# Designing a nanobody against a PadR family regulator

A phenylalanine at the end of a helix marks this site on a PadR family transcriptional regulator from Ignisphaera aggregans. Around it lie loop residues and a mix of hydrophobic and charged helical side chains.

Target sequence: MSSSKALRRLLRKLTVEILWIYVVRVLMSFGPMRAYEIKKKISEVFELRVPTITVYTVIYRLCNEGLLESVRIGAEVMYRVTDKGVEEFAKALEFLDKTISKLKQ

Starting nanobody: EVQLQASGGGLVQAGGSLRLSCAASGRTKLLAAMAWFRQAPGKEREFVTAISRDDGSTSYTDSVKGRFTISRDNAKNTVYLEMNSLKPEDTAVYYCATGYNRDPDTYSRPYAYMYWGQGTQVTVSS

Computed backbone of the complex, before any changes:
């Protein structure tokens, strides 16, 4: 019935601990949006409930790393993915795909 | 990095036709949508049409429905805009755009597209 501790740890590691991938994915798919909207979209698309401060901390770090940038659209400050952010996201997907393939061998 | 090269513009009489093309180069693997926008002098850039790279579904602004047709060639990373029954009000610089946006609600929003071509002038004389 309940998942093992090992499996629950895996699920956490592949959601909360790599939240940046989901942040980048929603910004790529839905265009620039405010930080609150990013949290909402992650919950809607991936059914992930992540604390607000965690999402905002990830957004802040991604901006500092140059994977996201803030932009002013009208009166709002929004976030969008940079070229570097798209590149890192693509590398992450490639790594995950190769890892899954090797695990299935 | 993705670069877009638009071509095919020109001067044409009202009722005439033009075919625009836009070729994408660079890191194109994850691109999801390609679109055409246009900007007439003194006006804001407006949405014309978009096509999904995944399933070929299209969207058009009302003023061009039945006159304009967007199509794609994914192998060449190129989209085309066939413009028929051209009117003087179609006069504008036409810009192609592309990005990773997959939600159809984003197709008409310029800021959802990460990459833009330099534009090609279309002039329709009466």
């Amino acid at each position: 019935m309940s998942s093992s501790k090992a499996l629950r740890r895996l699920l956490r590691k592949l959601t909360v601990e790599i939240l940046w991938i989901y942040v980048v994915r929603v910004l790529m798919s839905f265009g620039p949006m405010r930080a609150y909207e990013i949290k909402k979209k992650i919950s809607e698309v991936f059914e992930l409930r992540v604390p607000t401060i965690t999402v905002y901390t990830v957004i802040y770090r991604l901006c500092n790393e140059g994977l996201l940038e803030s932009v002013r659209i009208g009166a709002e400050v929004m976030y969008r993915v940079t070229d570097k952010g798209v590149e890192e996201f693509a590398k992450a997907l490639e790594f995950l795909d190769k890892t899954i393939s090797k695990l299935k061998q | 990095e993705v670069q877009l090269q638009a071509s095919g513009g020109g001067l044409v009489q009202a009722g005439g036709s033009l075919r625009l093309s836009c070729a994408a180069s660079g890191r194109t693997k994850l691109l999801a949508a390609m679109a055409w926008f246009r900007q007439a002098p003194g006006k804001e850039r407006e949405f014309v049409t978009a096509i999904s790279r995944d399933d070929g579904s299209t969207s058009y602004t009302d003023s061009v429905k039945g006159r304009f047709t967007i199509s794609r060639d994914n192998a060449k990373n190129t989209v085309y805009l066939e413009m028929n029954s051209l009117k003087p009000e179609d006069t504008a610089v036409y810009y192609c755009a592309t990005g990773y946006n997959r939600d159809p609600d984003t197709y008409s929003r310029p800021y959802a597209y990460m990459y833009w071509g330099q534009g090609t002038q279309v002039t329709v004389s009466s």

All structures and binding outcomes here are computational estimates, and none has been measured. Numbering is sequential along each chain rather than by an antibody scheme. Substitutions are always in the nanobody, and each design is compared with the working design, the best so far.

## 1. Asn101→Gly

Asn101, in CDR3, forms a backbone-to-backbone hydrogen bond with target Met28. Can glycine stand in?

The substitution is predicted to be severely damaging, and no reliable binding pose emerges. Glycine could make the same bond, so asparagine may matter for shaping the loop.

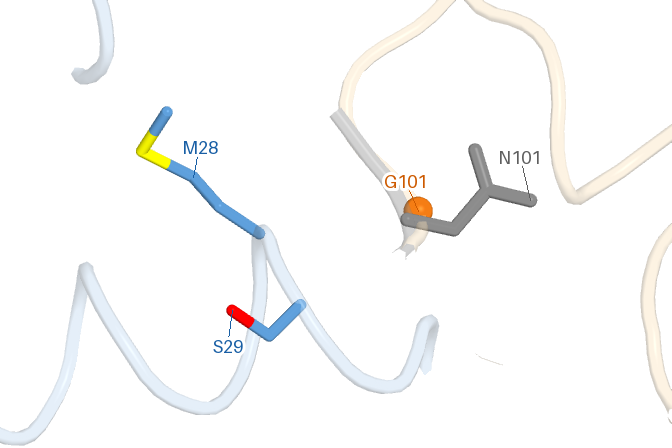
Asn101→Gly near Met28 and Ser29, with the old side chain gray, the new one orange and target residues blue. Here and below, any dashes link polar atoms that lie close in one sampled model; the description keeps to bonds found in a majority of the models.

## 2. Arg27→Trp + Asn101→Phe

Arg27, in CDR1, rests against target Val86 and Glu87, while Asn101 bonds to target Met28. What do two aromatic replacements do?

This design underperforms badly in silico, with no dependable placement on the target. Either bulky ring could be responsible.

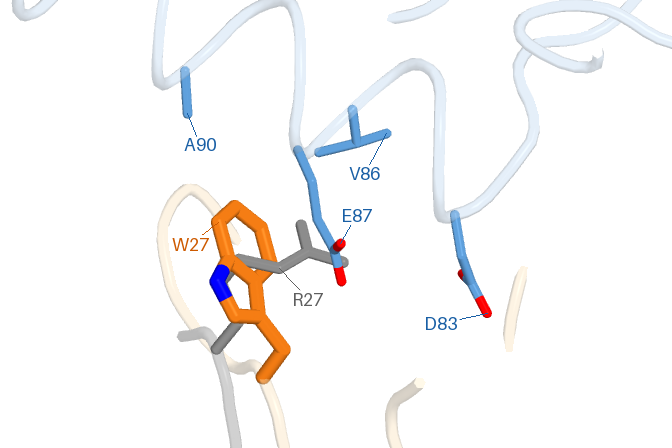
Arg27→Trp beside target Asp83, Val86, Glu87 and Ala90.

## 3. Arg102→Asp

CDR3's Arg102 bonds to the backbone of target Ser29 and lies near target Arg25. What follows from reversing its charge?

The reversal is predicted to improve binding and enters the working design. Asp102 forms a salt bridge with Arg25 and adds a hydrogen bond to Ser29, although nanobody Asp103 loses its backbone bond there. Replacing repulsion with attraction probably helps.

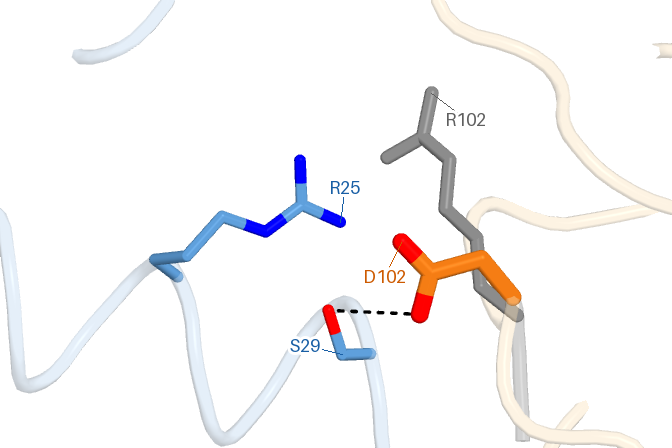
Arg102→Asp with target Arg25 and Ser29.

## 4. Tyr100→His

Tyr100, in CDR3, lies against target Met28 and Val86 and makes a backbone hydrogen bond to target Arg25. How does a smaller ring fare?

Histidine is predicted to be deleterious. It keeps the packing partners but loses the bond, and probably covers this hydrophobic patch less well.

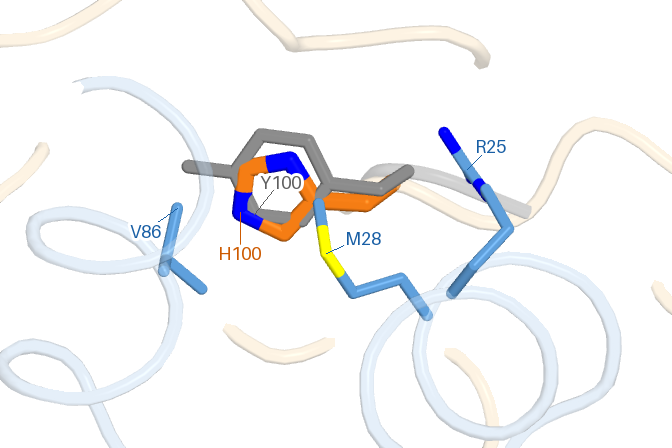
Tyr100→His among target Arg25, Met28 and Val86.

## 5. Met114→Ser

Met114, late in CDR3, leans on target Val86. What happens with a short, polar side chain?

The change is predicted to destabilize the complex. Serine makes no lasting contact, and nanobody Tyr111 leaves target Pro32. Methionine's nonpolar reach appears to be useful here.

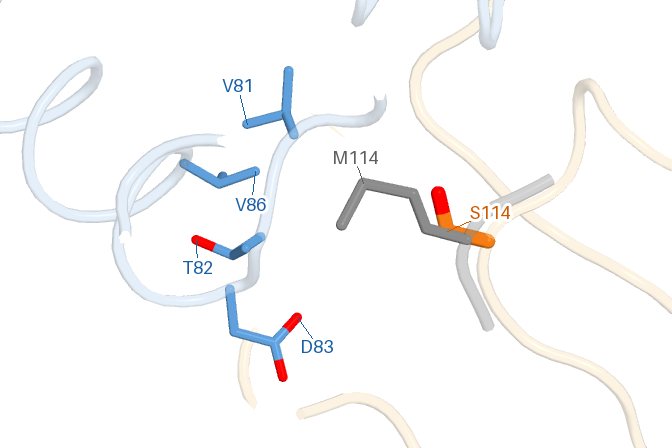
Met114→Ser near target Val81, Thr82, Asp83 and Val86.

## 6. Tyr111→Lys

In the working design, CDR3's Tyr111 sits against target Pro32. Does lysine suit this spot?

Lysine is predicted to impair binding. It contacts target Ile73 instead, and its charge may be a poor match for these nonpolar neighbors.

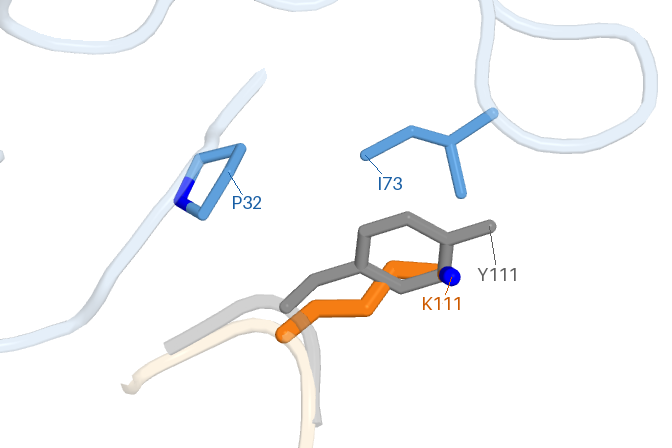
Tyr111→Lys with target Pro32 and Ile73.

## 7. Tyr111→Leu + Ala112→Val

Tyr111 contacts target Pro32, and neighboring Ala112 only grazes target Gly31. How do two branched hydrophobic residues compare?

The pair outperforms the working design in silico, and both are carried forward. Leu111 meets target Ile73 and Val112 settles against target Phe30 and Gly31, though Asn101 loses its backbone bond. Fuller hydrophobic packing is a plausible reason, but neither substitution can be credited alone.

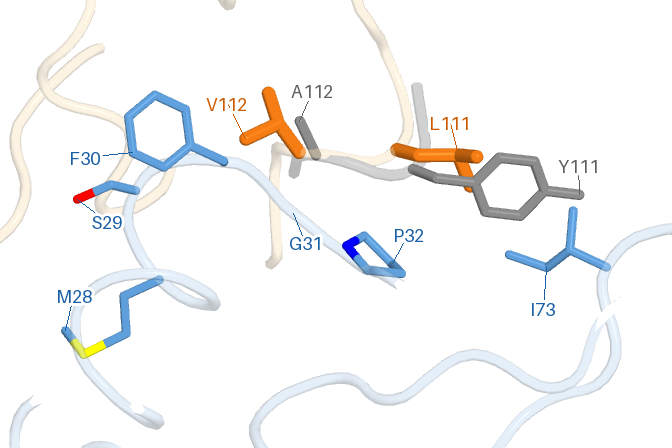
Tyr111→Leu + Ala112→Val beside target Met28 through Pro32 and Ile73.

## 8. Asp102→Leu

Asp102 pairs with target Arg25 and hydrogen-bonds to target Ser29. What if it becomes nonpolar?

Leucine is predicted to be damaging. It merely brushes both residues, presumably because it offers neither a negative charge nor a side-chain hydrogen bond.

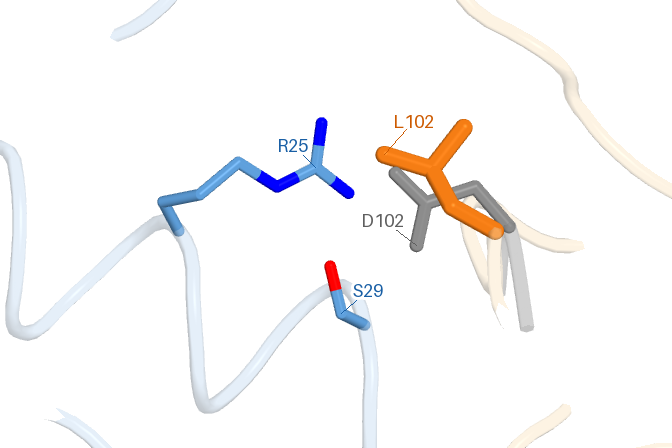
Asp102→Leu facing target Arg25 and Ser29.

## 9. Tyr100→Arg + Leu111→Met

Tyr100 engages target Arg25, Met28 and Val86, and Leu111 touches target Ile73. What is the effect of two long, flexible side chains?

They are predicted to destabilize the complex greatly, leaving no trustworthy pose. A positive charge on a hydrophobic patch near Arg25 is the likelier culprit, though the effects are not separated.

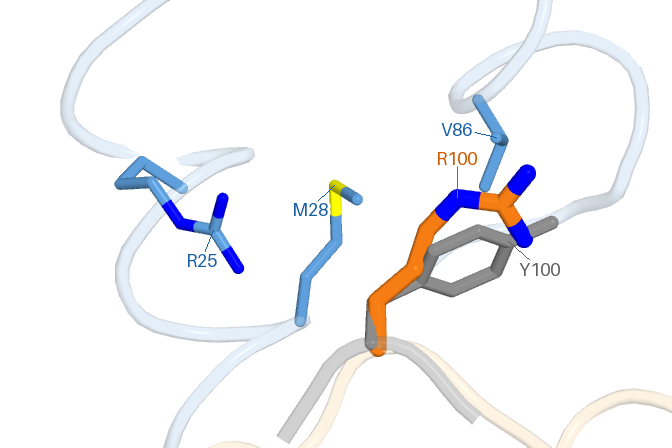
Tyr100→Arg near target Arg25, Met28 and Val86.

## 10. Asp103→Arg

Asp103, in CDR3, lies against target Phe30. How does the opposite charge do here?

Arginine is predicted to be advantageous and joins the working design. Its partner is still Phe30, so the contacts do not explain the gain. Its long, flat-ended side chain may suit an aromatic ring better.

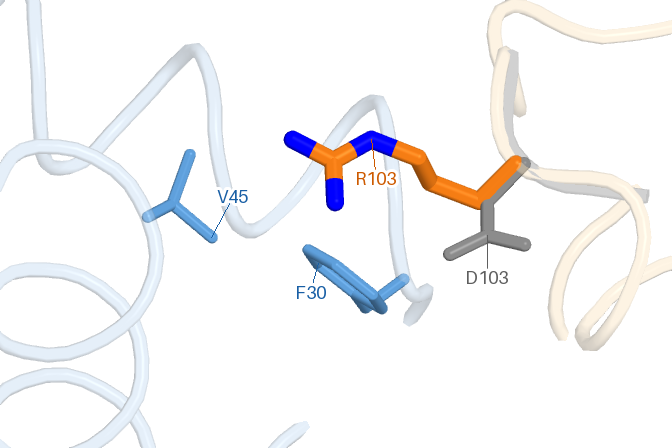
Asp103→Arg with target Phe30 and Val45.

## 11. Asp105→Glu + Ser108→Gly

Neither of these CDR3 residues has a steady target contact. Does lengthening one and trimming the other matter?

The combination is predicted to be neutral and is not adopted. Glu105 just reaches target Phe30, probably too lightly to matter, and Gly108 stays clear.

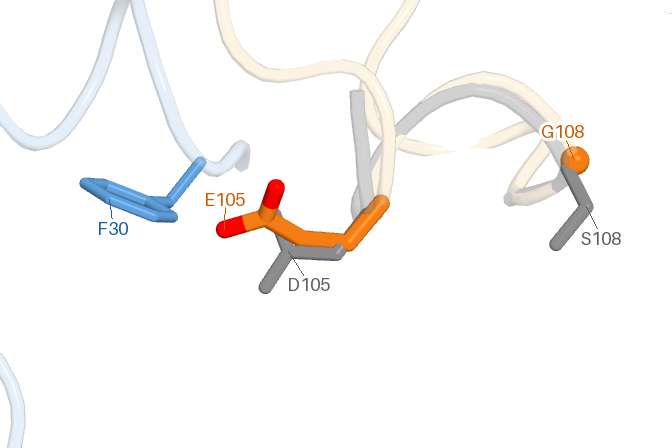
Asp105→Glu + Ser108→Gly near target Phe30.

## 12. Ser108→Gly

Ser108 sits off the target surface. What does glycine do by itself?

Alone, it underperforms in silico. Gly108 still touches nothing, while nanobody Glu1 gains a backbone hydrogen bond to target Asp83 and Asp102 regains a lapsed salt bridge with target Arg25. These contacts explain neither the decline nor its absence alongside Glu105.

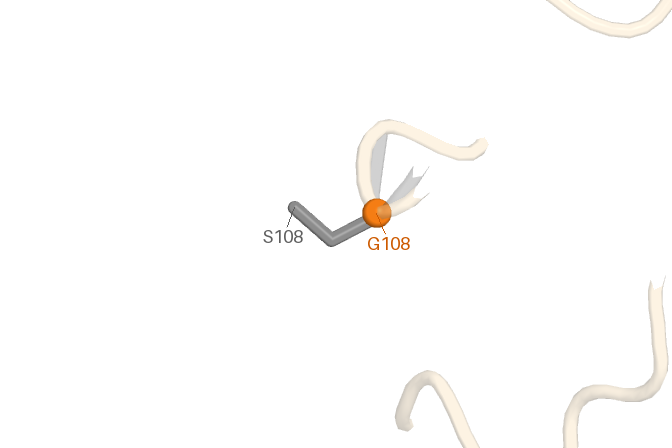
Ser108→Gly, with no target residue close enough to draw.

## 13. Leu30→Phe

The nanobody's Leu30, in CDR1, nestles against target Phe89 and Ala90. How does a larger hydrophobic residue fare?

Impaired binding is predicted. The new ring keeps Ala90 but trades Phe89 for target Leu93, suggesting that leucine's shape fits this helix better.

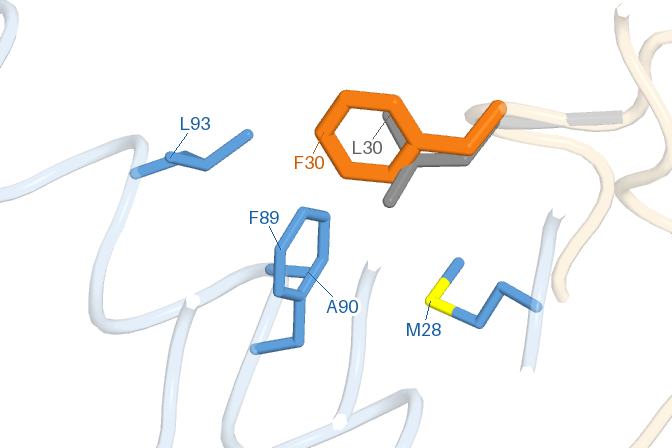
Leu30→Phe among target Met28, Phe89, Ala90 and Leu93.

## 14. Arg27→Ile + Ser108→Gly

Arg27 now lies along target Glu87 and forms a salt bridge with it, while Ser108 has no steady partner. What does replacing both do?

The pair is predicted to be deleterious. Neither new residue holds a target contact. Losing the salt bridge may contribute, but Ser108→Gly underperforms even alone.

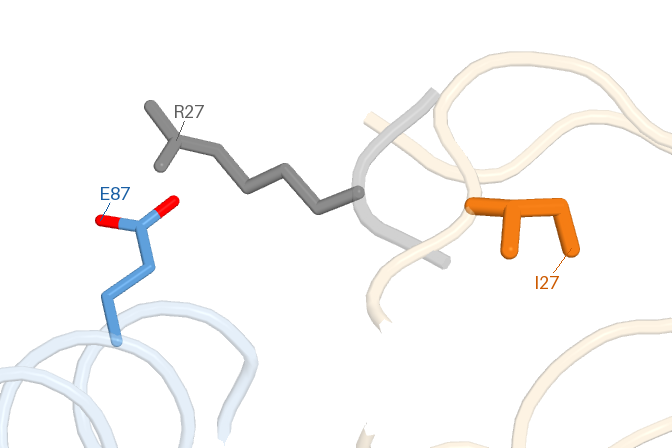
Arg27→Ile opposite target Glu87.

## 15. Tyr100→Gly + Arg103→Gly

Tyr100 covers target Met28 and Val86 and bonds to target Arg25, while Arg103 rests on target Phe30. What happens without their side chains?

This design is predicted to be highly damaging, and its placement is uncertain. Lost packing and a looser CDR3 are likely causes, with each substitution's share unknown.

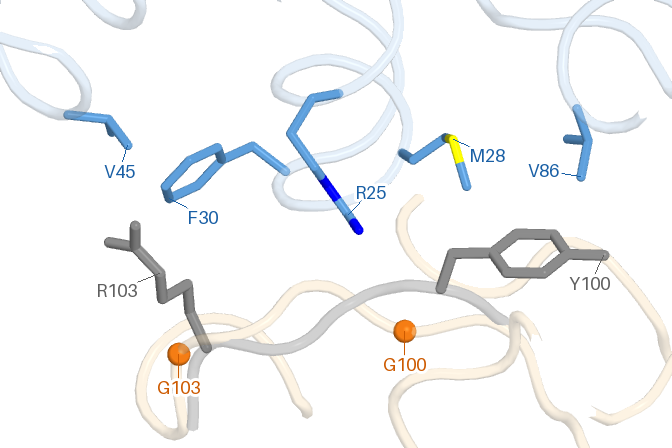
Tyr100→Gly + Arg103→Gly laid onto the earlier design's pose, with target Arg25, Met28, Phe30, Val45 and Val86.

## 16. Arg109→Gln

CDR3's Arg109 hydrogen-bonds to the backbone of target Phe30. How does an uncharged amide compare?

Glutamine is predicted to be tolerated, and the working design stays unchanged. Gln109 only skims Phe30, while nanobody Tyr115 gains packing against target Asp83. The lost bond seems dispensable or compensated.

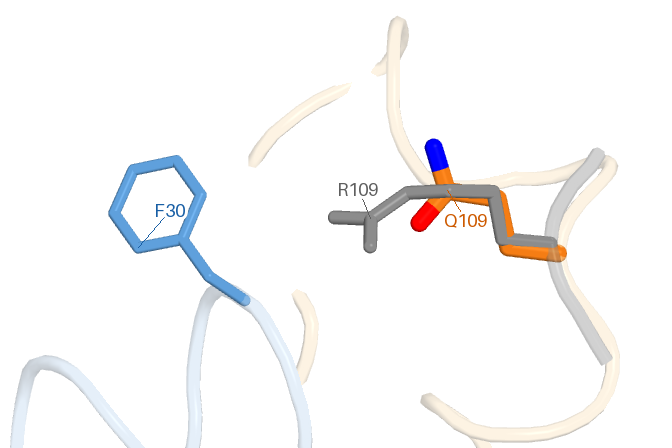
Arg109→Gln beside target Phe30.

## 17. Asp105→Glu

Asp105 has no lasting contact with the target. What does a longer acid do on its own?

The prediction is neutral, so aspartate stays. Glu105 again makes only glancing contact with target Phe30, consistent with a peripheral position.

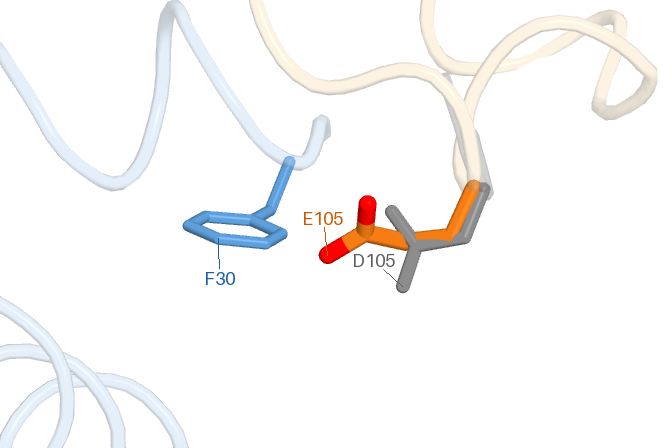
Asp105→Glu near target Phe30.

## 18. Arg27→Lys + Tyr100→Met

Arg27 packs and pairs with target Glu87, and Tyr100 engages target Arg25, Met28 and Val86. How do another base and another hydrophobic residue perform?

Together they are predicted to impair binding. Lys27 keeps the salt bridge without the packing, and Met100 retains tyrosine's contacts. Nanobody Met114 gains contact with target Thr82 and Asp83, while Glu1 approaches the like-charged Glu87. That repulsion or poorer packing could be responsible, and neither substitution is isolated.

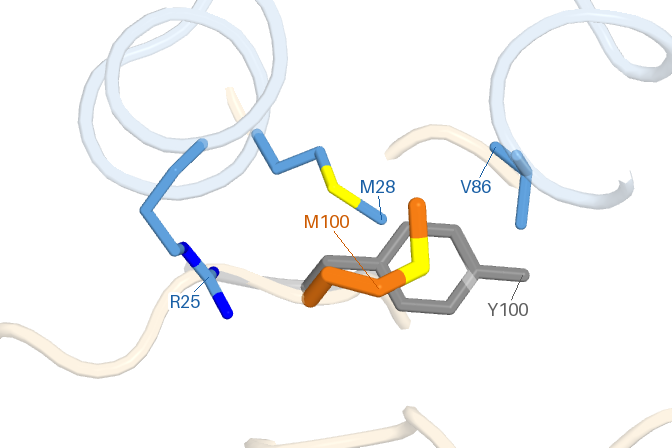
Tyr100→Met among target Arg25, Met28 and Val86.

## The best design

Design 10 is the overall best, carrying Arg102→Asp + Asp103→Arg + Tyr111→Leu + Ala112→Val. It far outperforms the starting nanobody in silico, and its interface is modelled with confidence.

Final sequence: EVQLQASGGGLVQAGGSLRLSCAASGRTKLLAAMAWFRQAPGKEREFVTAISRDDGSTSYTDSVKGRFTISRDNAKNTVYLEMNSLKPEDTAVYYCATGYNDRPDTYSRPLVYMYWGQGTQVTVSS

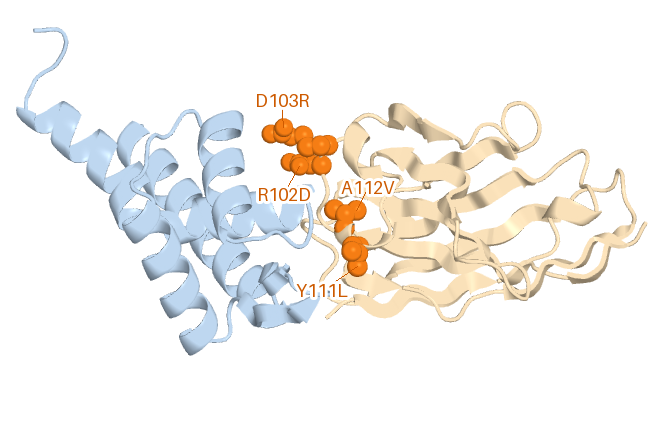
The whole final complex, with the target pale blue, the nanobody pale orange and side chains that differ from the start as orange spheres.

## What this target wants

The predictions favor a CDR3 that surrounds target Phe30, here with Arg103, Thr106 and Val112. They favor tyrosine at nanobody position 100, over target Met28 and Val86, and asparagine at 101, whose backbone bond to Met28 is present in the final model. Position 102 does best with aspartate, which bonds to target Ser29 and complements Arg25, although the salt bridge comes and goes and is absent from the final model.

Hydrophobic side chains are favored at Met114, against target Val81 and Val86, and at Leu30, against target Phe89 and Ala90. Leu111 and Val112 are supported only as a pair. Arg27 supplies a positive partner for target Glu87, though it was never changed alone. Positions 105 and 109 accept similar polar residues.

The predictions argue against replacing Tyr100 or Asn101, putting arginine or leucine at 102, lysine at 111 or serine at 114, and enlarging Leu30 to phenylalanine. Glycine in CDR3 is at best tolerated, even away from the target.